Notebook on a minibinder for a Hymenobacter antitoxin protein

The target was the antitoxin VbhA domain-containing protein from Hymenobacter.

Target sequence: MAYDTRFGPSAQTPEQRARVLVQMQAAVPRLKTKATAVARQLYARYVAGELSWLDVHEALQATT

Starting binder sequence: NKEKKLFKSLKKFLKNAAKDPLYSEDTIVDIIQFFFFTMKDEVKENGDSKYFKKMLKFIKKFVGKHKFSPDIYKKFKNILKEMEEFLKEVEEED

All structures and rankings in these notes came from calculation, and none was checked by experiment.

Round one made the change F34D in helix 2 of the binder. F34 had lain among the target's M24, V28, L31 and W53, a greasy patch. The D34 version was a far poorer predicted binder, so the starting design remained the current lead. The model gave no trustworthy placement for D34, so there were no new contacts to read. The likely reason is that a charged side chain suits such nonpolar surroundings badly.

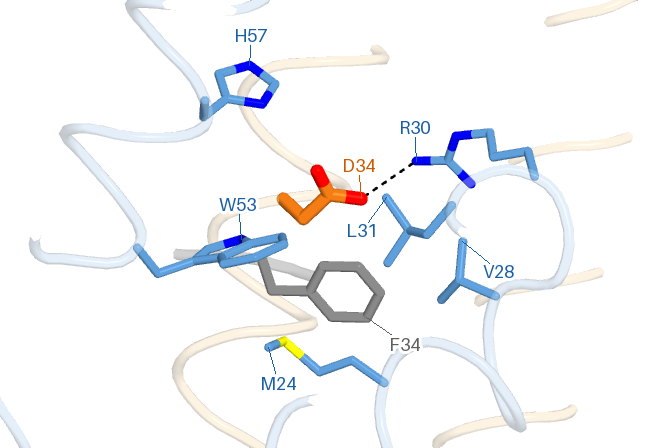
Close-up of F34D with the target's M24, V28, L31 and W53; the old side chain is gray, the new one orange and the target's residues blue. Here and below, any dashes link polar atoms that lie close in one sampled model; the description keeps to bonds found in a majority of the models.

Round two turned to D30, also in helix 2, with the change D30F. D30 had hydrogen-bonded to the target's Y46 and, through its side chain, to the backbone of W53, while resting against both residues. F30 ranked far worse than the current lead, which stayed in place. Again the model settled on no reliable pose. Phenylalanine can lie against aromatic neighbors, but its side chain cannot form the hydrogen bonds that D30 had made, which probably mattered here.

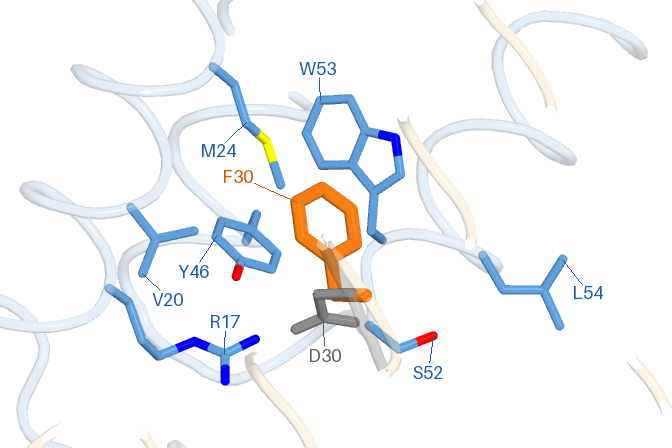
Close-up of D30F, laid onto the earlier design's pose, with the target's Y46, W53 and R17.

Round three paired L22I, in the loop before helix 2, with F34H. L22 had offered a backbone hydrogen bond to the target's Q12, and F34 still sat among M24, V28, L31 and W53. The pair was a far poorer predicted binder, and the current lead was kept. Neither new residue had a dependable placement. Histidine is more polar than phenylalanine and may fit the greasy patch poorly, but the two changes were not tested apart.

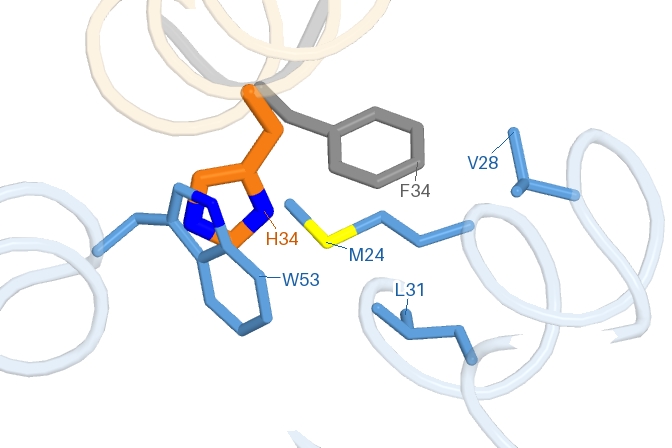
Close-up of F34H, laid onto the earlier design's pose, with the target's M24, V28, L31 and W53.

Round four made the change Q33Y in helix 2. Q33 had rested on the target's L54. Y33 was a better predicted binder and became the current lead. It leaned on the same L54, so the list of contacts alone does not explain the gain. A plausible reason is that tyrosine brings a broad aromatic face to leucine while keeping a polar hydroxyl.

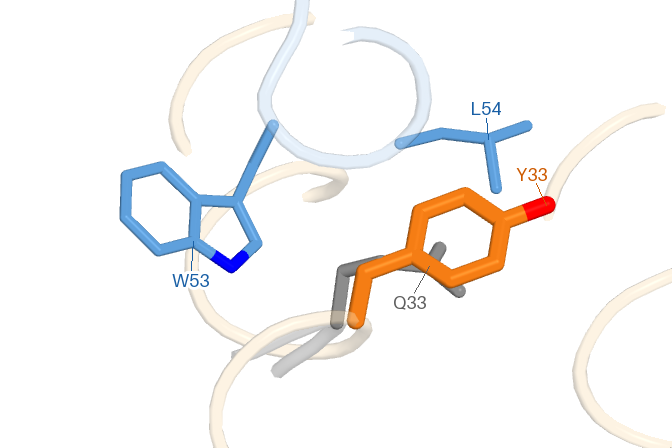
Close-up of Q33Y with the target's L54 and W53.

Round five made the change T27W, near the start of helix 2. T27 had sat against the target's V20. W27 ranked far worse, and the Y33 design remained the current lead. The tryptophan touched both Q16 and V20, yet the binder's whole pose moved. Its bulk may have been too much for this spot, which would make the extra contact a poor bargain.

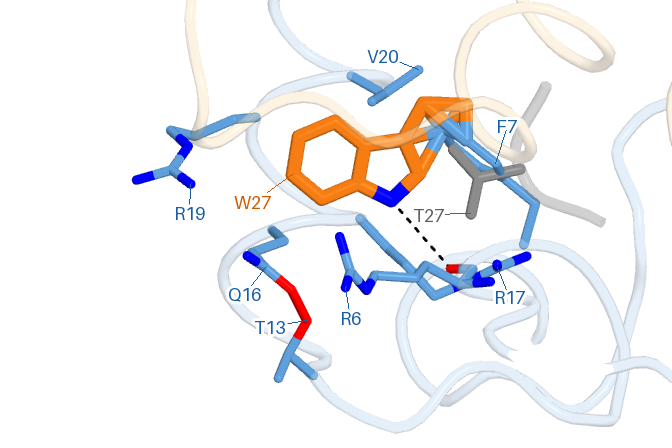
Close-up of T27W with the target's Q16, V20, R17 and R19.

Round six made the change N78K in helix 4, where N78 had no lasting contact with the target. K78 ranked about the same, so the current lead did not change. The lysine found no steady partner on the target either, which fits the flat result.

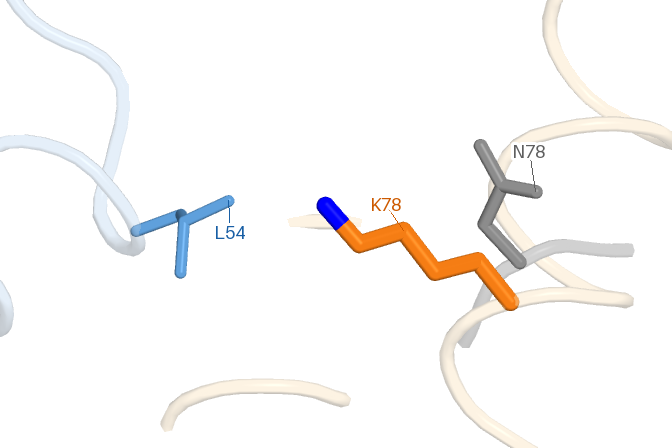
Close-up of N78K with the target's L54.

Round seven combined D30Q with Y33F. In the current lead, D30 formed a salt bridge with the target's R17 as well as its hydrogen bonds to Y46 and the backbone of W53, and Y33 rested on L54. The double change was a far poorer predicted binder and was set aside. Q30 kept the bond to Y46 and its place against W53, but lost the salt bridge and the bond to W53's backbone; F33 only grazed L54. Elsewhere, the binder's H66 came to rest on F7. Glutamine has no charge to pair with R17, a likely handicap, though the share owed to each change is unknown.

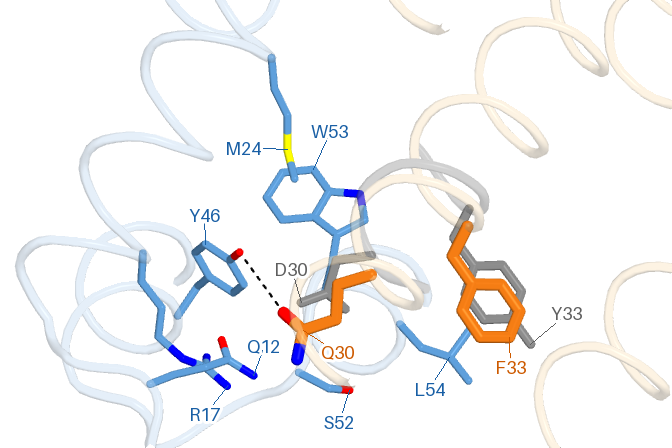
Close-up of D30Q and Y33F with the target's R17, Y46, W53 and L54.

Round eight made the change S9K in helix 1, where S9 had just brushed the target's A27. K9 ranked about the same, and the current lead stood. The lysine side chain hydrogen-bonded to the backbone of A27 and lay against that residue. These added contacts brought no predicted gain; pinning down a long, flexible side chain may have offset them.

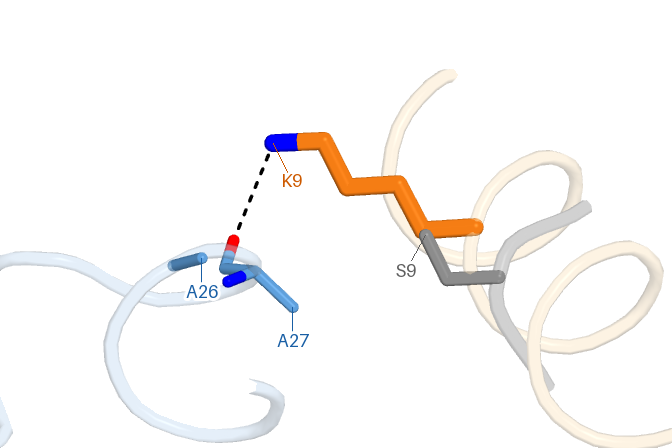
Close-up of S9K with the target's A26 and A27.

Round nine joined L22E, in the loop, with T27D, in helix 2. L22 had rested on the target's Q16, and T27 on V20. The pair ranked better and became the current lead. D27 hydrogen-bonded to Q16 and sat against Q12 and V20, while E22 scarcely met Q16. Farther off, the binder's H66, K67 and S69 reached the target's F7, D4 and Y3. A small acidic side chain seems well suited to the polar neighbors around position 27, but the gain belongs to the pair.

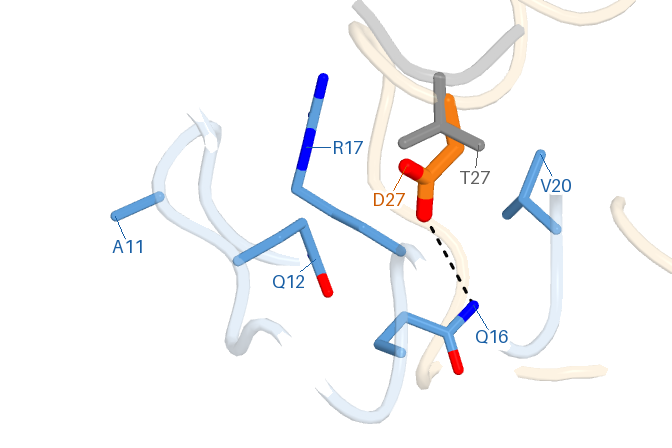
Close-up of T27D with the target's Q12, Q16 and V20.

Round ten combined D26H and F34M, both in helix 2. D26 had lightly met the target's S10, and F34 filled its usual place among M24, V28, L31 and W53. The pair ranked about the same, so the current lead was retained. M34 touched all four of those residues, and H26 lightly met Q12; the binder's F13 let go of V20. Methionine is also large and nonpolar, which may be why it was tolerated.

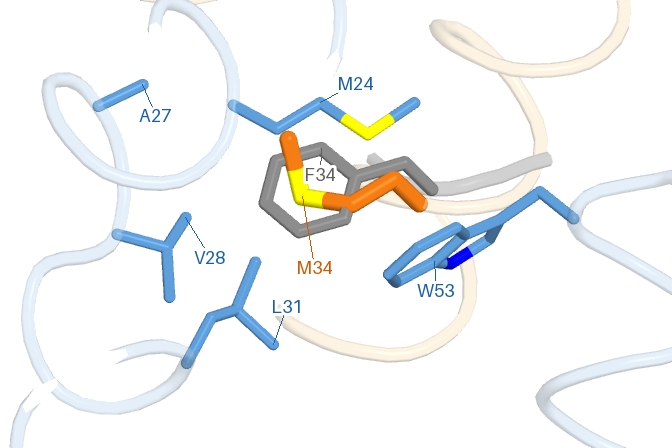
Close-up of F34M with the target's M24, V28, L31 and W53.

Round eleven combined A18M, in helix 1, with Y23Q, in the loop. A18 had made a backbone hydrogen bond to the target's R6 and rested on F7; Y23 had lain against V20 and hydrogen-bonded to Q23. The pair was a poorer predicted binder, and the current lead was kept. M18 had no steady contact, and Q23 of the binder only skimmed A11, Q16 and V20. D27's bond to Q16 also vanished, as did the contacts of H66 and K67. Losing tyrosine's aromatic surface beside V20 may have hurt, but the changes cannot be separated.

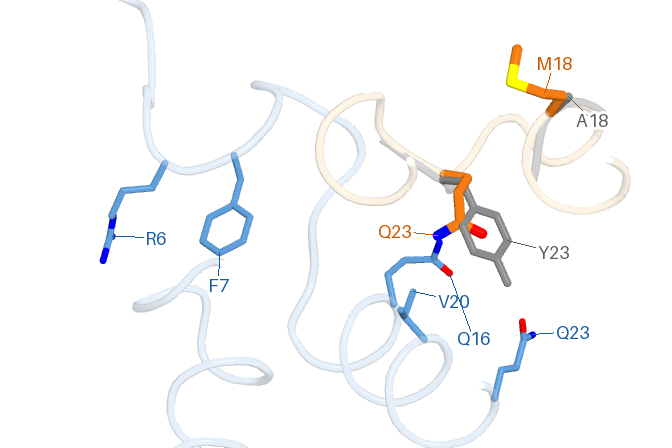
Close-up of Y23Q and A18M with the target's R6, F7, V20 and Q23.

Round twelve paired D27T with Y33L, both in helix 2. D27 had hydrogen-bonded to the target's Q16 and rested on Q12 and V20; Y33 had rested on L54. The pair ranked worse, leaving the current lead unchanged. T27 hydrogen-bonded to Q12 instead, L33 still lay against L54, and E22 settled on Q16. Threonine lacks aspartate's charge and leucine lacks tyrosine's ring and hydroxyl; either loss could have contributed.

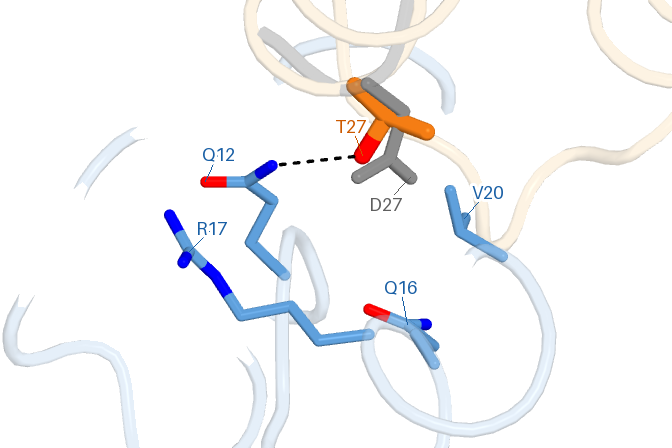
Close-up of D27T with the target's Q12, Q16 and V20.

Round thirteen paired F13L, in helix 1, with F68Q, in a loop. F13 had rested on the target's V20, Q23 and M24, and F68 on F7. The pair was a better predicted binder and became the current lead. L13 sat against Q23, M24 and A27, while Q68 had no lasting contact. L6 now reached V28 and S9 reached A27, although Y23 lost its bond to Q23 and F35 left A27. The smaller, still greasy leucine may have let helix 1 settle closer, but F68Q came along with it.

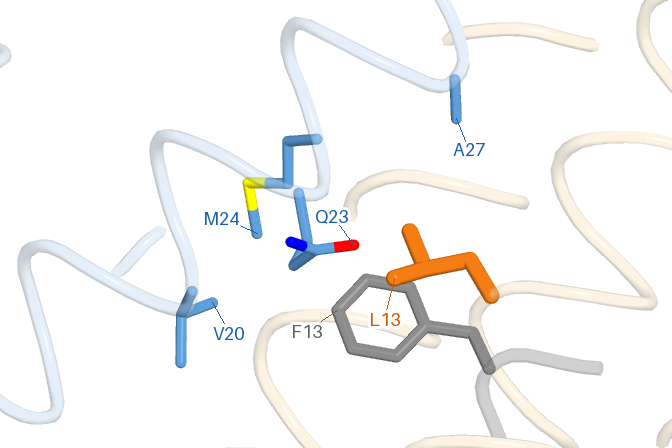
Close-up of F13L with the target's V20, Q23, M24 and A27.

Round fourteen made the change Y33F alone. Y33 had been resting on the target's L54. F33 ranked worse, and the current lead held. It still lay against L54, but L6 and L10 lost V28 and S9 lost A27, while F35 regained A27. The two side chains differ only by tyrosine's hydroxyl, so that group probably helps, though the contacts do not show how.

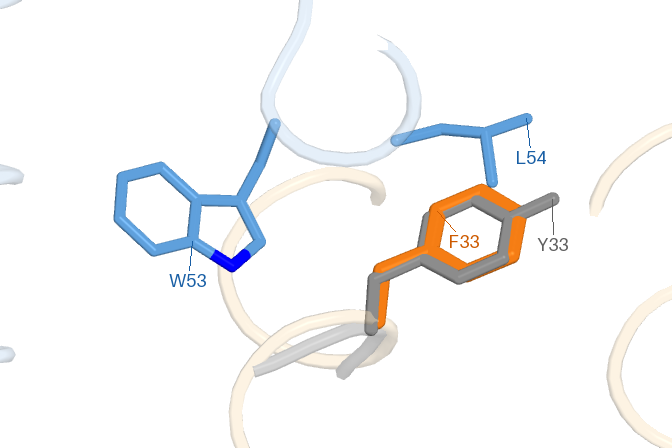
Close-up of Y33F with the target's L54 and W53.

Round fifteen combined L13I, in helix 1, with F34Y, in helix 2. L13 had touched the target's Q23, M24 and A27, and F34 its four greasy neighbors. The pair was a far poorer predicted binder and was not carried forward. Y34 still met M24, V28, L31 and W53 and added a hydrogen bond to M24's backbone, but I13 merely grazed Q23. L6, S9 and L10 lost their contacts too, and F35 returned to A27. The added hydroxyl may sit badly in a nonpolar patch, but the weakened helix 1 contacts are an equally open explanation.

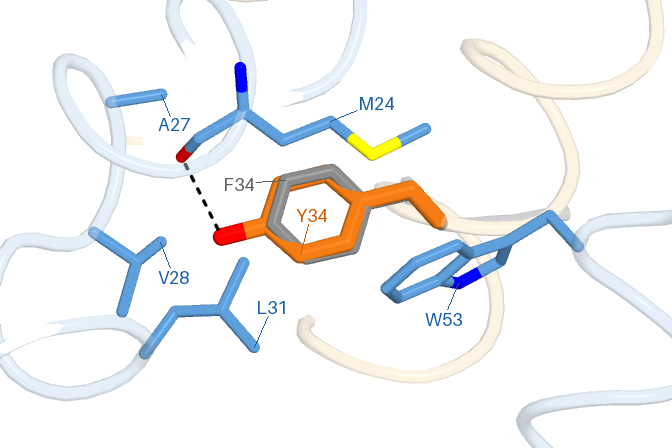
Close-up of F34Y with the target's M24, V28, L31 and W53.

Round sixteen combined L13E, in helix 1, with K75R, in helix 4. L13 had rested on the target's Q23, M24 and A27; K75 had no steady contact. The pair ranked worse, so the current lead remained. E13 kept only Q23, R75 touched nothing lasting, and the pose shifted. Y23 and F35 regained Q23 and A27, while L6 and S9 lost their partners. A charged side chain is probably a poor match for M24 and A27.

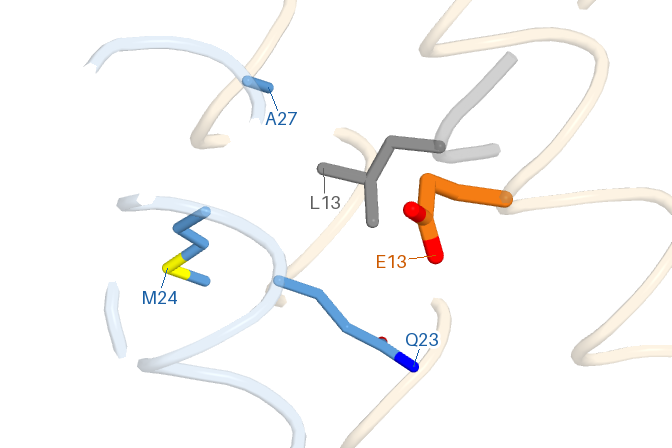
Close-up of L13E with the target's Q23, M24 and A27.

Round seventeen paired L6V with S9P, both in helix 1. L6 had rested on the target's V28 and S9 on A27. The pair ranked about the same, and the current lead stayed. V6 and P9 kept those same contacts, which may explain the small effect, although L13 lost A27. The binder's K2 also no longer sat near the like-charged R30.

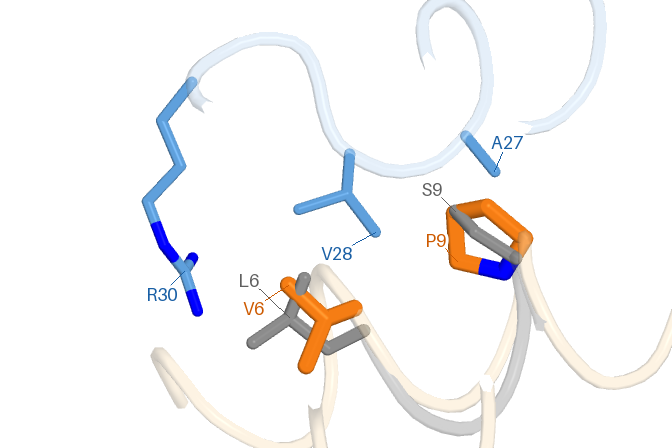
Close-up of L6V and S9P with the target's A27, V28 and R30.

Round eighteen made the change D30K in helix 2. D30 had hydrogen-bonded to the target's Y46 and to the backbone of W53, resting on both. K30 was a far poorer predicted binder, and the current lead was unchanged. The model found no pose to trust. Lysine reverses the charge in a place close to the target's R17, a likely source of trouble.

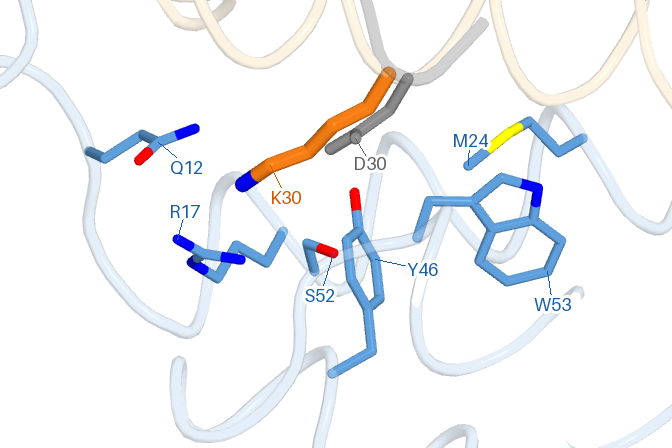
Close-up of D30K with the target's R17, Y46 and W53.

The best design overall was therefore the lead from round thirteen, carrying F13L, L22E, T27D, Q33Y and F68Q. It ranked far better than the start, with a confidently predicted interface.

Best binder sequence: NKEKKLFKSLKKLLKNAAKDPEYSEDDIVDIIYFFFFTMKDEVKENGDSKYFKKMLKFIKKFVGKHKQSPDIYKKFKNILKEMEEFLKEVEEED

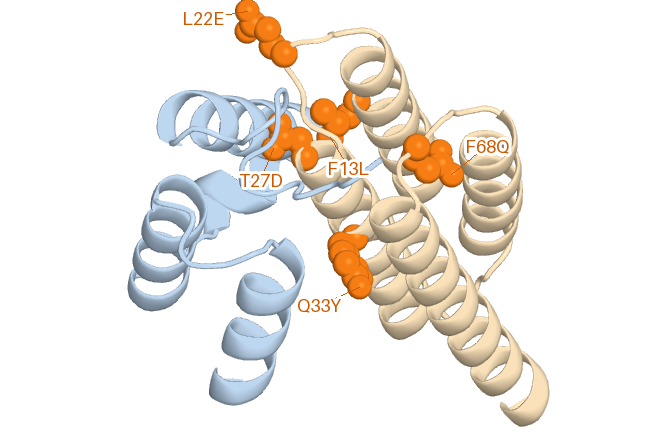
The whole final complex, with the target pale blue, the binder pale orange and the side chains that differ from the start shown as orange spheres.

For this target, the predictions favor a binder whose helix 2 carries most of the interface. Position 34 wants a large, nonpolar side chain against the target's M24, V28, L31 and W53: F served best, M held level alongside D26H, and D failed badly alone, as did H and Y in pairs. Position 30 wants D, for Y46 and the backbone of W53; F and K were far worse alone, and Q was far worse together with Y33F. Position 33 wants Y against L54, since Q and F each ranked below it in single changes. Position 27 seems to want something small and acidic near Q12, Q16 and V20. W was far worse there, while the case for D over T rests on paired changes.

In helix 1, position 13 seems to favor L beside Q23, M24 and A27, though every change there had a companion. Positions 6 and 9 looked forgiving, provided contact with V28 and A27 was kept. The things to avoid are charge in the greasy patch, loss of D30, and bulk at position 27. Extra contacts are no guarantee either: W27 and K9 both gained some without ranking better.